# Side-chain edits in a minibinder against a Neobacillus GDSL-type esterase/lipase family protein

Target sequence (possibly a single domain): MDQVQTAFSNNLQDISGRIHTLNPYATIIFLELYNPLPPSTQIYPLADKLLPKWNLKIYEVANQYPSSVVVETTKVINGKRLDNLSPDGVHPNSAGYTAISEQMILQLKHQYRKQAV

Starting binder, 73 residues: QFAHAILIKVNFTDDDDDAAAGANPFSIPRKTVERALSGEDDEAYERLKRKLKDLAEEAYTNPGKYASRILSQ

Structure prediction before any mutation:
Amino acid sequence: MDQVQTAFSNNLQDISGRIHTLNPYATIIFLELYNPLPPSTQIYPLADKLLPKWNLKIYEVANQYPSSVVVETTKVINGKRLDNLSPDGVHPNSAGYTAISEQMILQLKHQYRKQAV
Amino acid sequence: QFAHAILIKVNFTDDDDDAAAGANPFSIPRKTVERALSGEDDEAYERLKRKLKDLAEEAYTNPGKYASRILSQ
């Protein structure tokens, strides 16, 4: 039983719930956790196997808020897209943030279409 | 590896006043969003993209300050 994943889920639930209480009409944009490691990294297979389990918790929490969206950060920020990573190998660079913003718009567009407008 | 999820709070307002929207970094005029998402207004799209880019960058680079700000409003 992974107590770290449970604590992560509880923290995510607490923060998102507090945002929602402050403004029930606000849109909460959840970003996937990503793996910035190059595939050649020795621990990459372990990280790559665990990441979907952590991201599943994010989707589970987001499903509680009809106005929320989850952004597929992993599609644009990963160790195969070094052009989107800063020199520290962990954070996005300017191009990476642009790519994230485009994914955010895509998800907002899908959300607006689901509201039958 | 991040143990903390990144959350971005956005409030889509009915107010057309860009000055009021600029004063609140978490508010985006609903008409700007609608025009951006429709594909009919390239300037609205670029403004929305730039705003969301800035929010994402702040959230990743200063997560403690960002969390405090979203929970204070």

The site comprised a target strand and its flanking helices. Binder strand 1 formed backbone hydrogen bonds with target T27, I29 and L31. On one side, binder L7 and helix 4 covered the target helix bearing I15 and I19. On the other, binder helices 2 and 3 followed the target helix running from S94 to Y112.

All structures and effects on binding described here were a prediction model's presumably reasonable guesses, and none was measured. Each mutant was made from, and compared with, the best design so far; its edits were kept only where stated.

## 1. F2V, I8N, K53L

These edits were predicted to be harmful. Binder I8 had hydrogen-bonded to the backbone of target I29 and touched M104, whereas N8 only grazed target L12 and I15, suggesting disturbed strand pairing. Binder V2 also lost target L33, and L53 could not reproduce the lysine's hydrogen bonds to target S94 and T98.

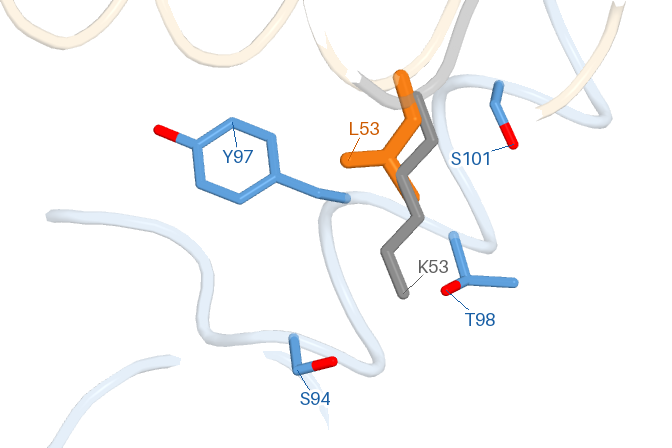
Binder K53L near target S94, Y97 and T98, with the old side chain gray, the new one orange and target residues blue. Only one of the repeated predictions is pictured each time, with dashes for its possible hydrogen bonds; a bond that most other predictions lack is treated as absent in the text.

## 2. S38R, T61E, A67I

This combination was predicted to be helpful and was carried forward. Each small residue, previously making little or no contact, gave way to one with greater reach. Binder R38 hydrogen-bonded to target Y112, binder E61 did likewise with target Y97, and binder I67 met the hydrophobic target I15. Any of these could have contributed.

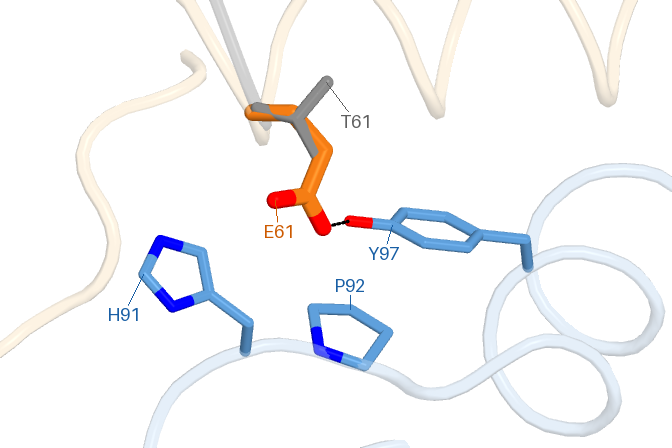
Binder T61E beside target H91, P92 and Y97.

## 3. I6E, A56K, I67R

The predicted effect was severely harmful, and the binder could no longer be placed reliably. Binder I6 had touched target L12, binder I67 had touched target I15, and binder A56 had sat near target Y97, I100 and M104. Charged side chains probably suited these largely nonpolar surroundings poorly, since burying a charge strips away its water.

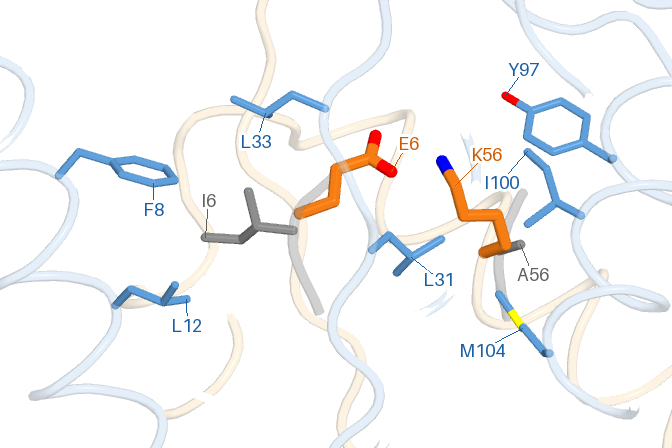
Binder I6E and A56K with target L12, L31, Y97, I100 and M104.

## 4. A5G, K9Q, L71H

Together, the edits were predicted to be harmful. Binder H71 lost the leucine's contact with target R18, while binder I8 and F12 let go of target M104 and L108. Binder Q9 still lay against target I19 and A26, and position 5 remained peripheral, so the lost packing seemed the likelier cause.

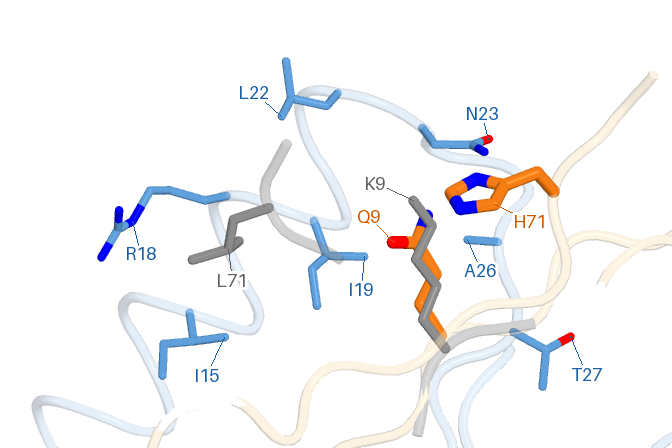
Binder K9Q and L71H near target R18, I19 and A26.

## 5. I6G, Y60K, I70N

The prediction for this set was harmful. Binder Y60 had nestled among target L31, Y34, P92, Y97 and I100; lysine reached only L31 and Y97, and was probably a poor substitute for an aromatic ring. Binder N70 also drew back from target I19, and binder G6 kept its backbone bond but lost target L12.

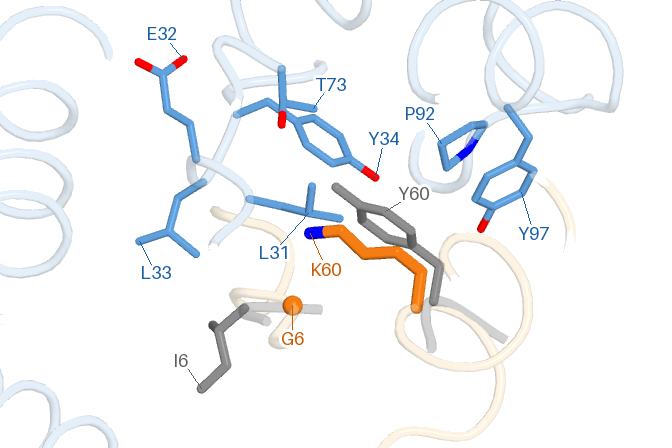
Binder Y60K and I6G among target L31, Y34, P92 and Y97.

## 6. L52N, E57Q, I70L

This mutant's edits were predicted to be harmful. Binder N52 lost target I105 and placed a polar amide against M104, plausibly a poor trade on a hydrophobic helix face. Binder Q57 and L70 kept their respective target partners, Y97 and I19. New hydrogen bonds from binder Y60 to target T73 and the E32 backbone evidently did not compensate.

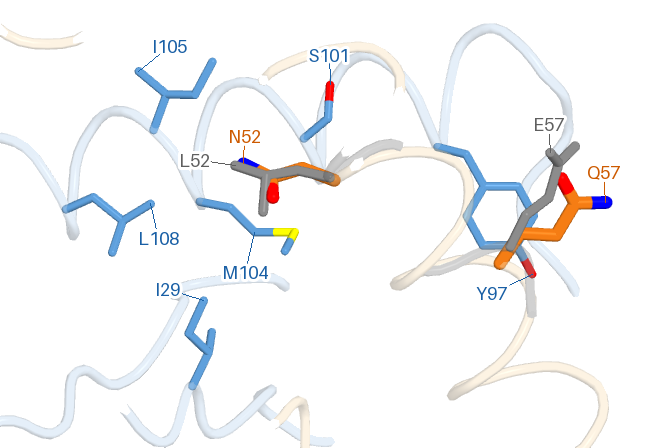
Binder L52N and E57Q facing target Y97, S101, M104 and I105.

## 7. F2H, E34D, L37T

The changes were predicted to be harmless, though without benefit. Binder T37 lost target Y112 but retained L108 and K109, while binder D34 still reached Y112. Binder H2 left target L51 and only brushed P36. These margins of the interface appeared to tolerate smaller side chains.

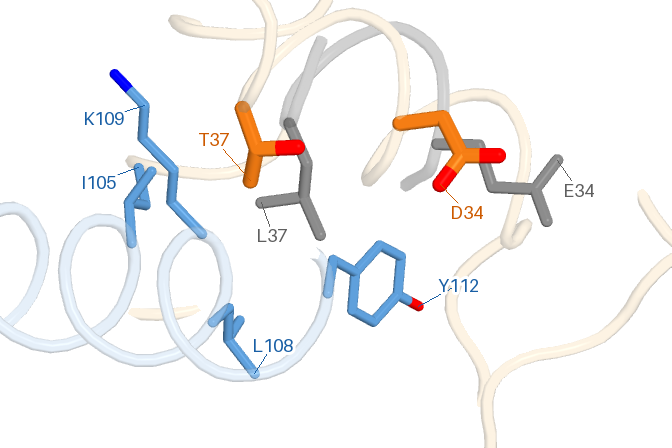
Binder L37T and E34D near target L108, K109 and Y112.

## 8. L7A, I8L, K49R

A harmful effect was predicted. Shortening binder L7 removed contacts with target I15, I19 and I28, leaving only F30. Binder R49, although still positive, lost the salt bridge to target E102. Binder L8 preserved the isoleucine's contacts, which pointed toward the other two edits without separating them.

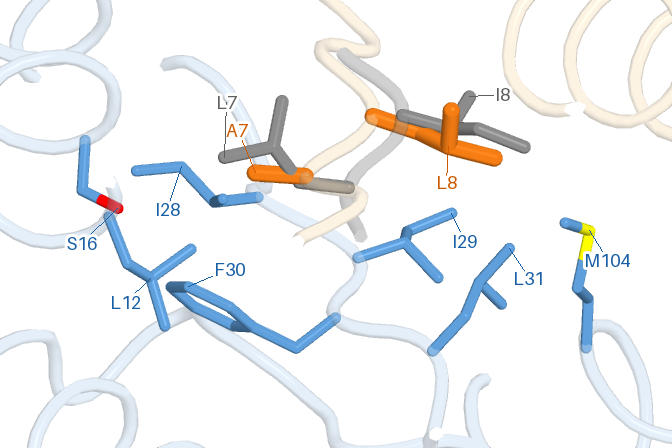
Binder L7A and I8L with target I28, I29, F30, L31 and M104.

## 9. F2W, F12L, E57F

These substitutions were predicted to be neutral. Binder L12 gave up target T27 and L108, and binder W2 left target L51 to skim L33 and Y34. Binder F57 lay against target Y97 as the glutamate had. New contacts from binder A5 to target F8 and L12 may have offset the losses.

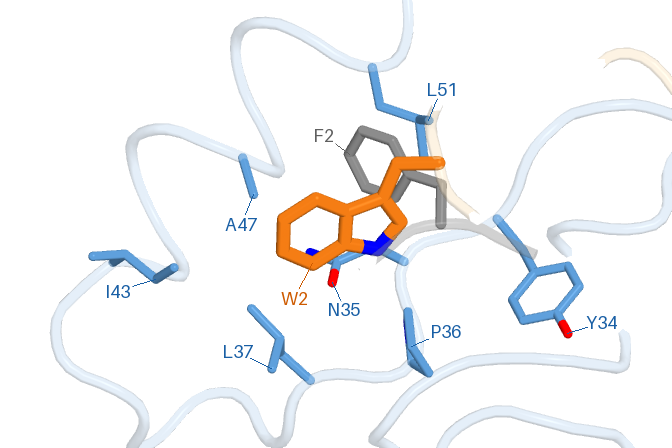
Binder F2W near target Y34, P36 and L51.

## 10. A3L, A5V, L7T

In the prediction, this trio was harmless but brought no gain. Binder T7 held target I28 and F30 while losing I15 and I19, so leucine's full reach appeared dispensable here. In the binder's N-terminal loop, position 3 exchanged target Y34 for W54, and V5 found no stable partner.

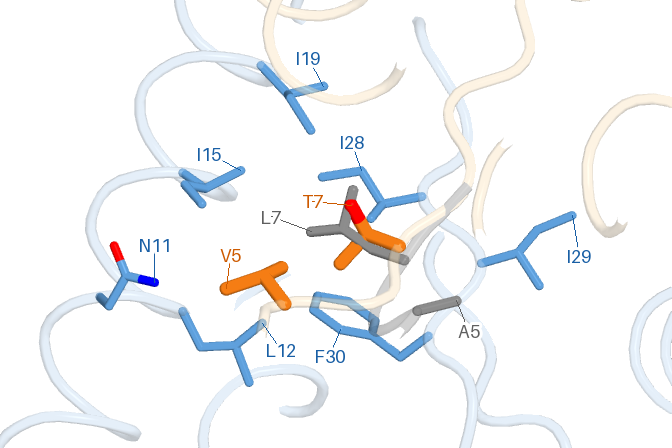
Binder L7T and A5V with target I15, I19, I28 and F30.

## 11. Q1I, E34Y, L48W

The edits were jointly predicted to be harmful. Binder position 1 lost target L37 and only grazed P36. However, binder Y34 kept target Y112, and binder W48 touched target L108 as well as I105. Strand 1 of the binder both gained and lost packing, and the contacts offered no clear explanation.

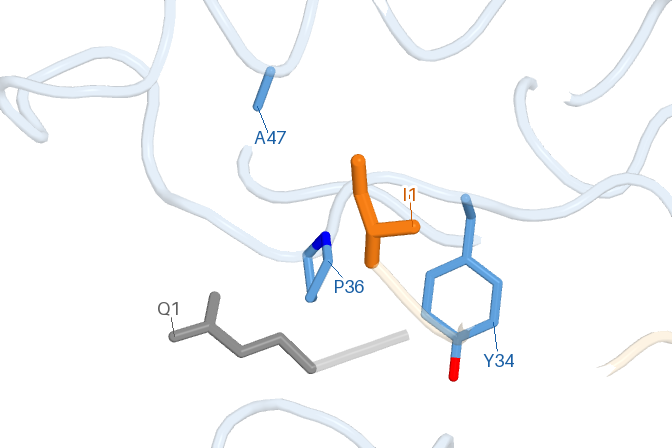
Binder Q1I near target Y34, P36 and A47, with the old binder superimposed on the new pose.

## 12. D54N, N62H, I70V

Predicted to be helpful, these edits joined the best design so far. Binder positions 54 and 62 had no stable target contact before or after, and V70 stayed against target I19. Nearby packing shifted, with binder L7 trading target I19 for L12 and binder I6 settling against target L31. These shifts did not clearly account for the gain.

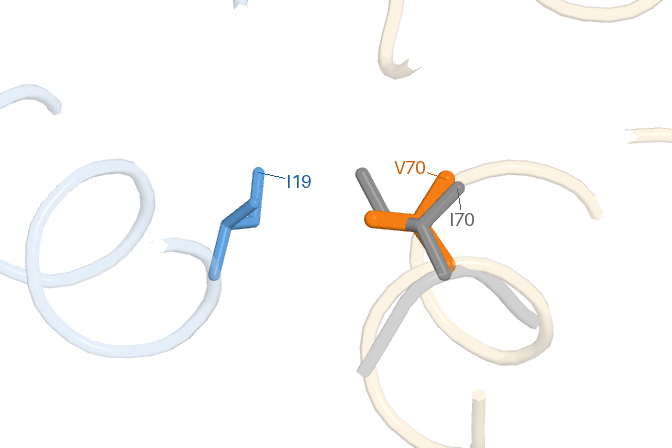
Binder I70V beside target I19.

## 13. K9T, R38Y, K49L

This set was predicted to be harmful. Binder L49 still touched target E102 and I105 but could not form the salt bridge, a loss shared with mutant 8 that may have mattered in both. Binder T9 also loosened its contact with target I19 and A26, while position 38 redirected its hydrogen bond from target Y112 to the K109 backbone.

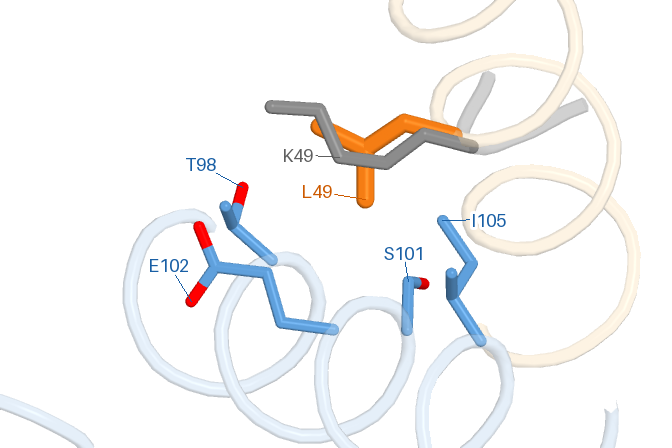
Binder K49L facing target S101, E102 and I105.

## 14. L7V, K53A, E57K

The predicted result was essentially unchanged. Binder V7 retained only target F30, and binder A53 lost the hydrogen bonds to target S94 and T98. Binder K57 still met target Y97 despite the charge reversal. This tolerance cast more suspicion on I8N than on K53L in mutant 1, and on K49R than on L7A in mutant 8.

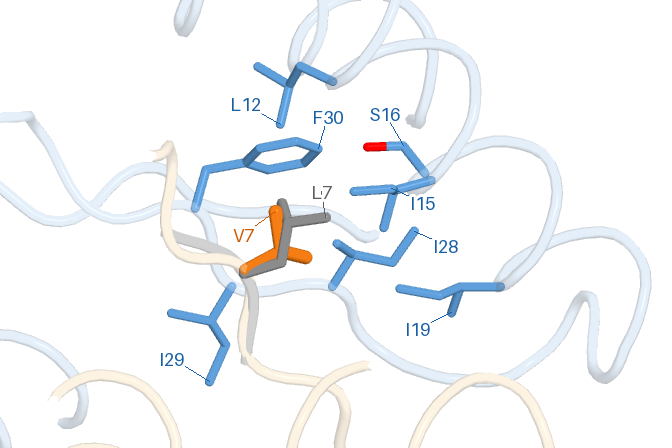
Binder L7V among target L12, I15, S16, I28 and F30.

## 15. H4G, A5G, I6Q

The combination was predicted to be helpful and was retained. Binder G5, at a previously unengaged position, formed backbone hydrogen bonds with target L31 and E32, while Q6 kept the existing bond to target L31. Binder A3 paired with the target Y34 backbone, and binder F2 gained target L50 and W54. Glycine's flexibility may have let the loop extend the strand pairing, although A5G had not done so with the accompanying edits of mutant 4.

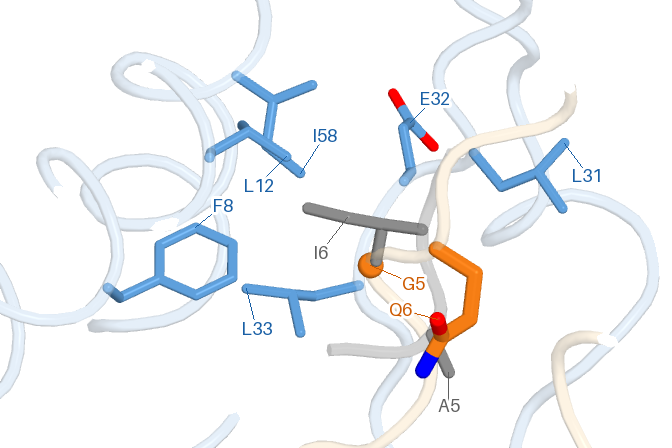
Binder I6Q and A5G alongside target L31, E32 and L33.

## 16. K9L, K65R, S68R

These edits were predicted to be harmless, leaving the design about level. Binder L9 met target I19 and A26 just as lysine had, suggesting that this contact used the hydrocarbon stem more than the charge. Binder positions 65 and 68, in helix 4, remained without stable target partners.

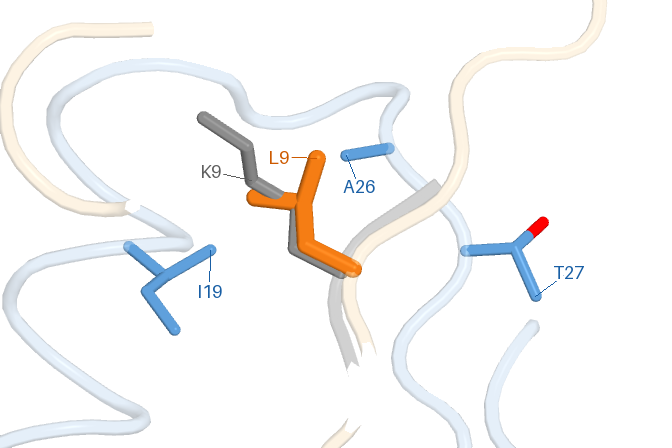
Binder K9L beside target I19, A26 and T27.

## 17. D18E, S27V, S68R

No appreciable effect was predicted. The edited residues sat in binder helix 1, strand 2 and helix 4, and none engaged the target consistently before or after, which probably explained the tolerance.

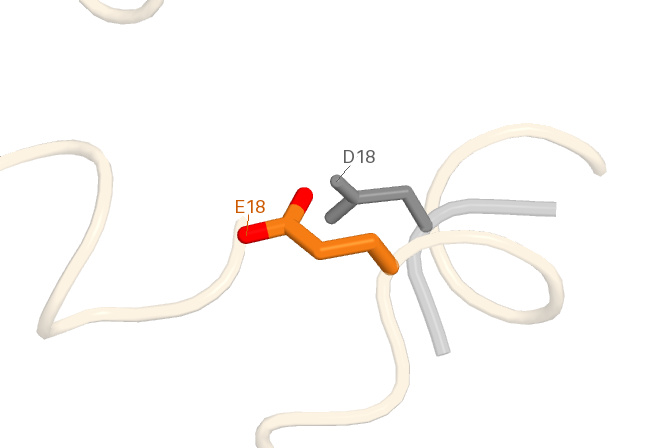
Binder D18E, with no target residue near enough to be drawn.

## 18. G4I, Q6W, L7W

These replacements were predicted to be strongly harmful. Binder W7 kept target I15 and F30 and gained I19, but lost L12, S16 and I28. Although binder W6 retained its backbone bond, I4 made no stable contact, and binder F2 lost target L33, L50 and W54. The added bulk probably dislodged the N-terminal loop, though no single edit could be blamed.

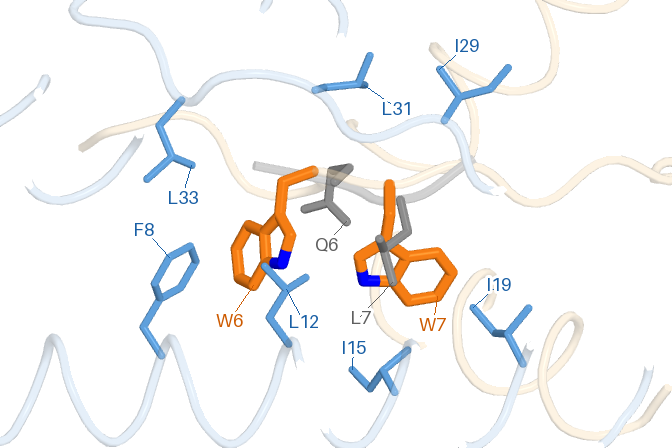
Binder L7W and Q6W near target L12, I15, I19 and L31.

## The final design and what the predictions favored

Mutant 15 was the best overall and was predicted to be far better than the start. It carried H4G, A5G, I6Q, S38R, D54N, T61E, N62H, A67I and I70V.

Final binder: QFAGGQLIKVNFTDDDDDAAAGANPFSIPRKTVERALRGEDDEAYERLKRKLKNLAEEAYEHPGKYISRVLSQ

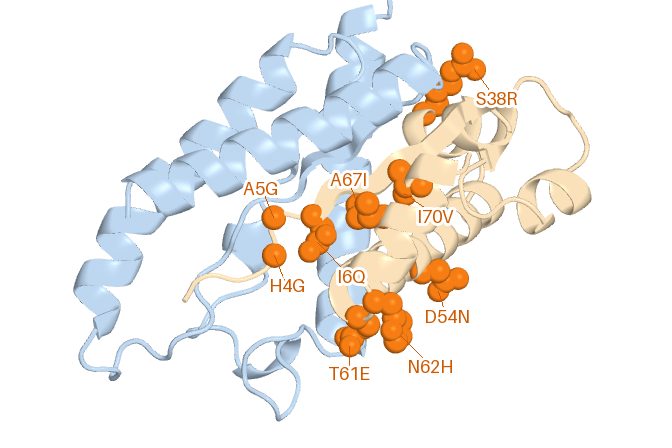
The final complex, with the target pale blue, the binder pale orange and side chains differing from the start as orange spheres.

Because edits came in groups, preferences at single positions were inferences. The predictions favored backbone pairing from binder A3 to V10 along target Y34 to T27, with glycines at binder positions 4 and 5 and F2 resting against target L50, L51 and W54. They favored aliphatic side chains at binder positions 8, 52, 67, 70 and 71, and an aromatic Y60 between target L31, Y34 and Y97. The favored polar links ran from binder K49, R38 and E61 to target E102, Y112 and Y97, respectively.

Binder position 7 accepted leucine, valine or threonine, position 9 lysine or leucine, and position 57 either charge or an aromatic ring. The predictions disfavored combinations that introduced charges at binder positions 6, 56 and 67, placed asparagine at 8 or 52, broke the K49 salt bridge, or crowded positions 4, 6 and 7 with bulky side chains.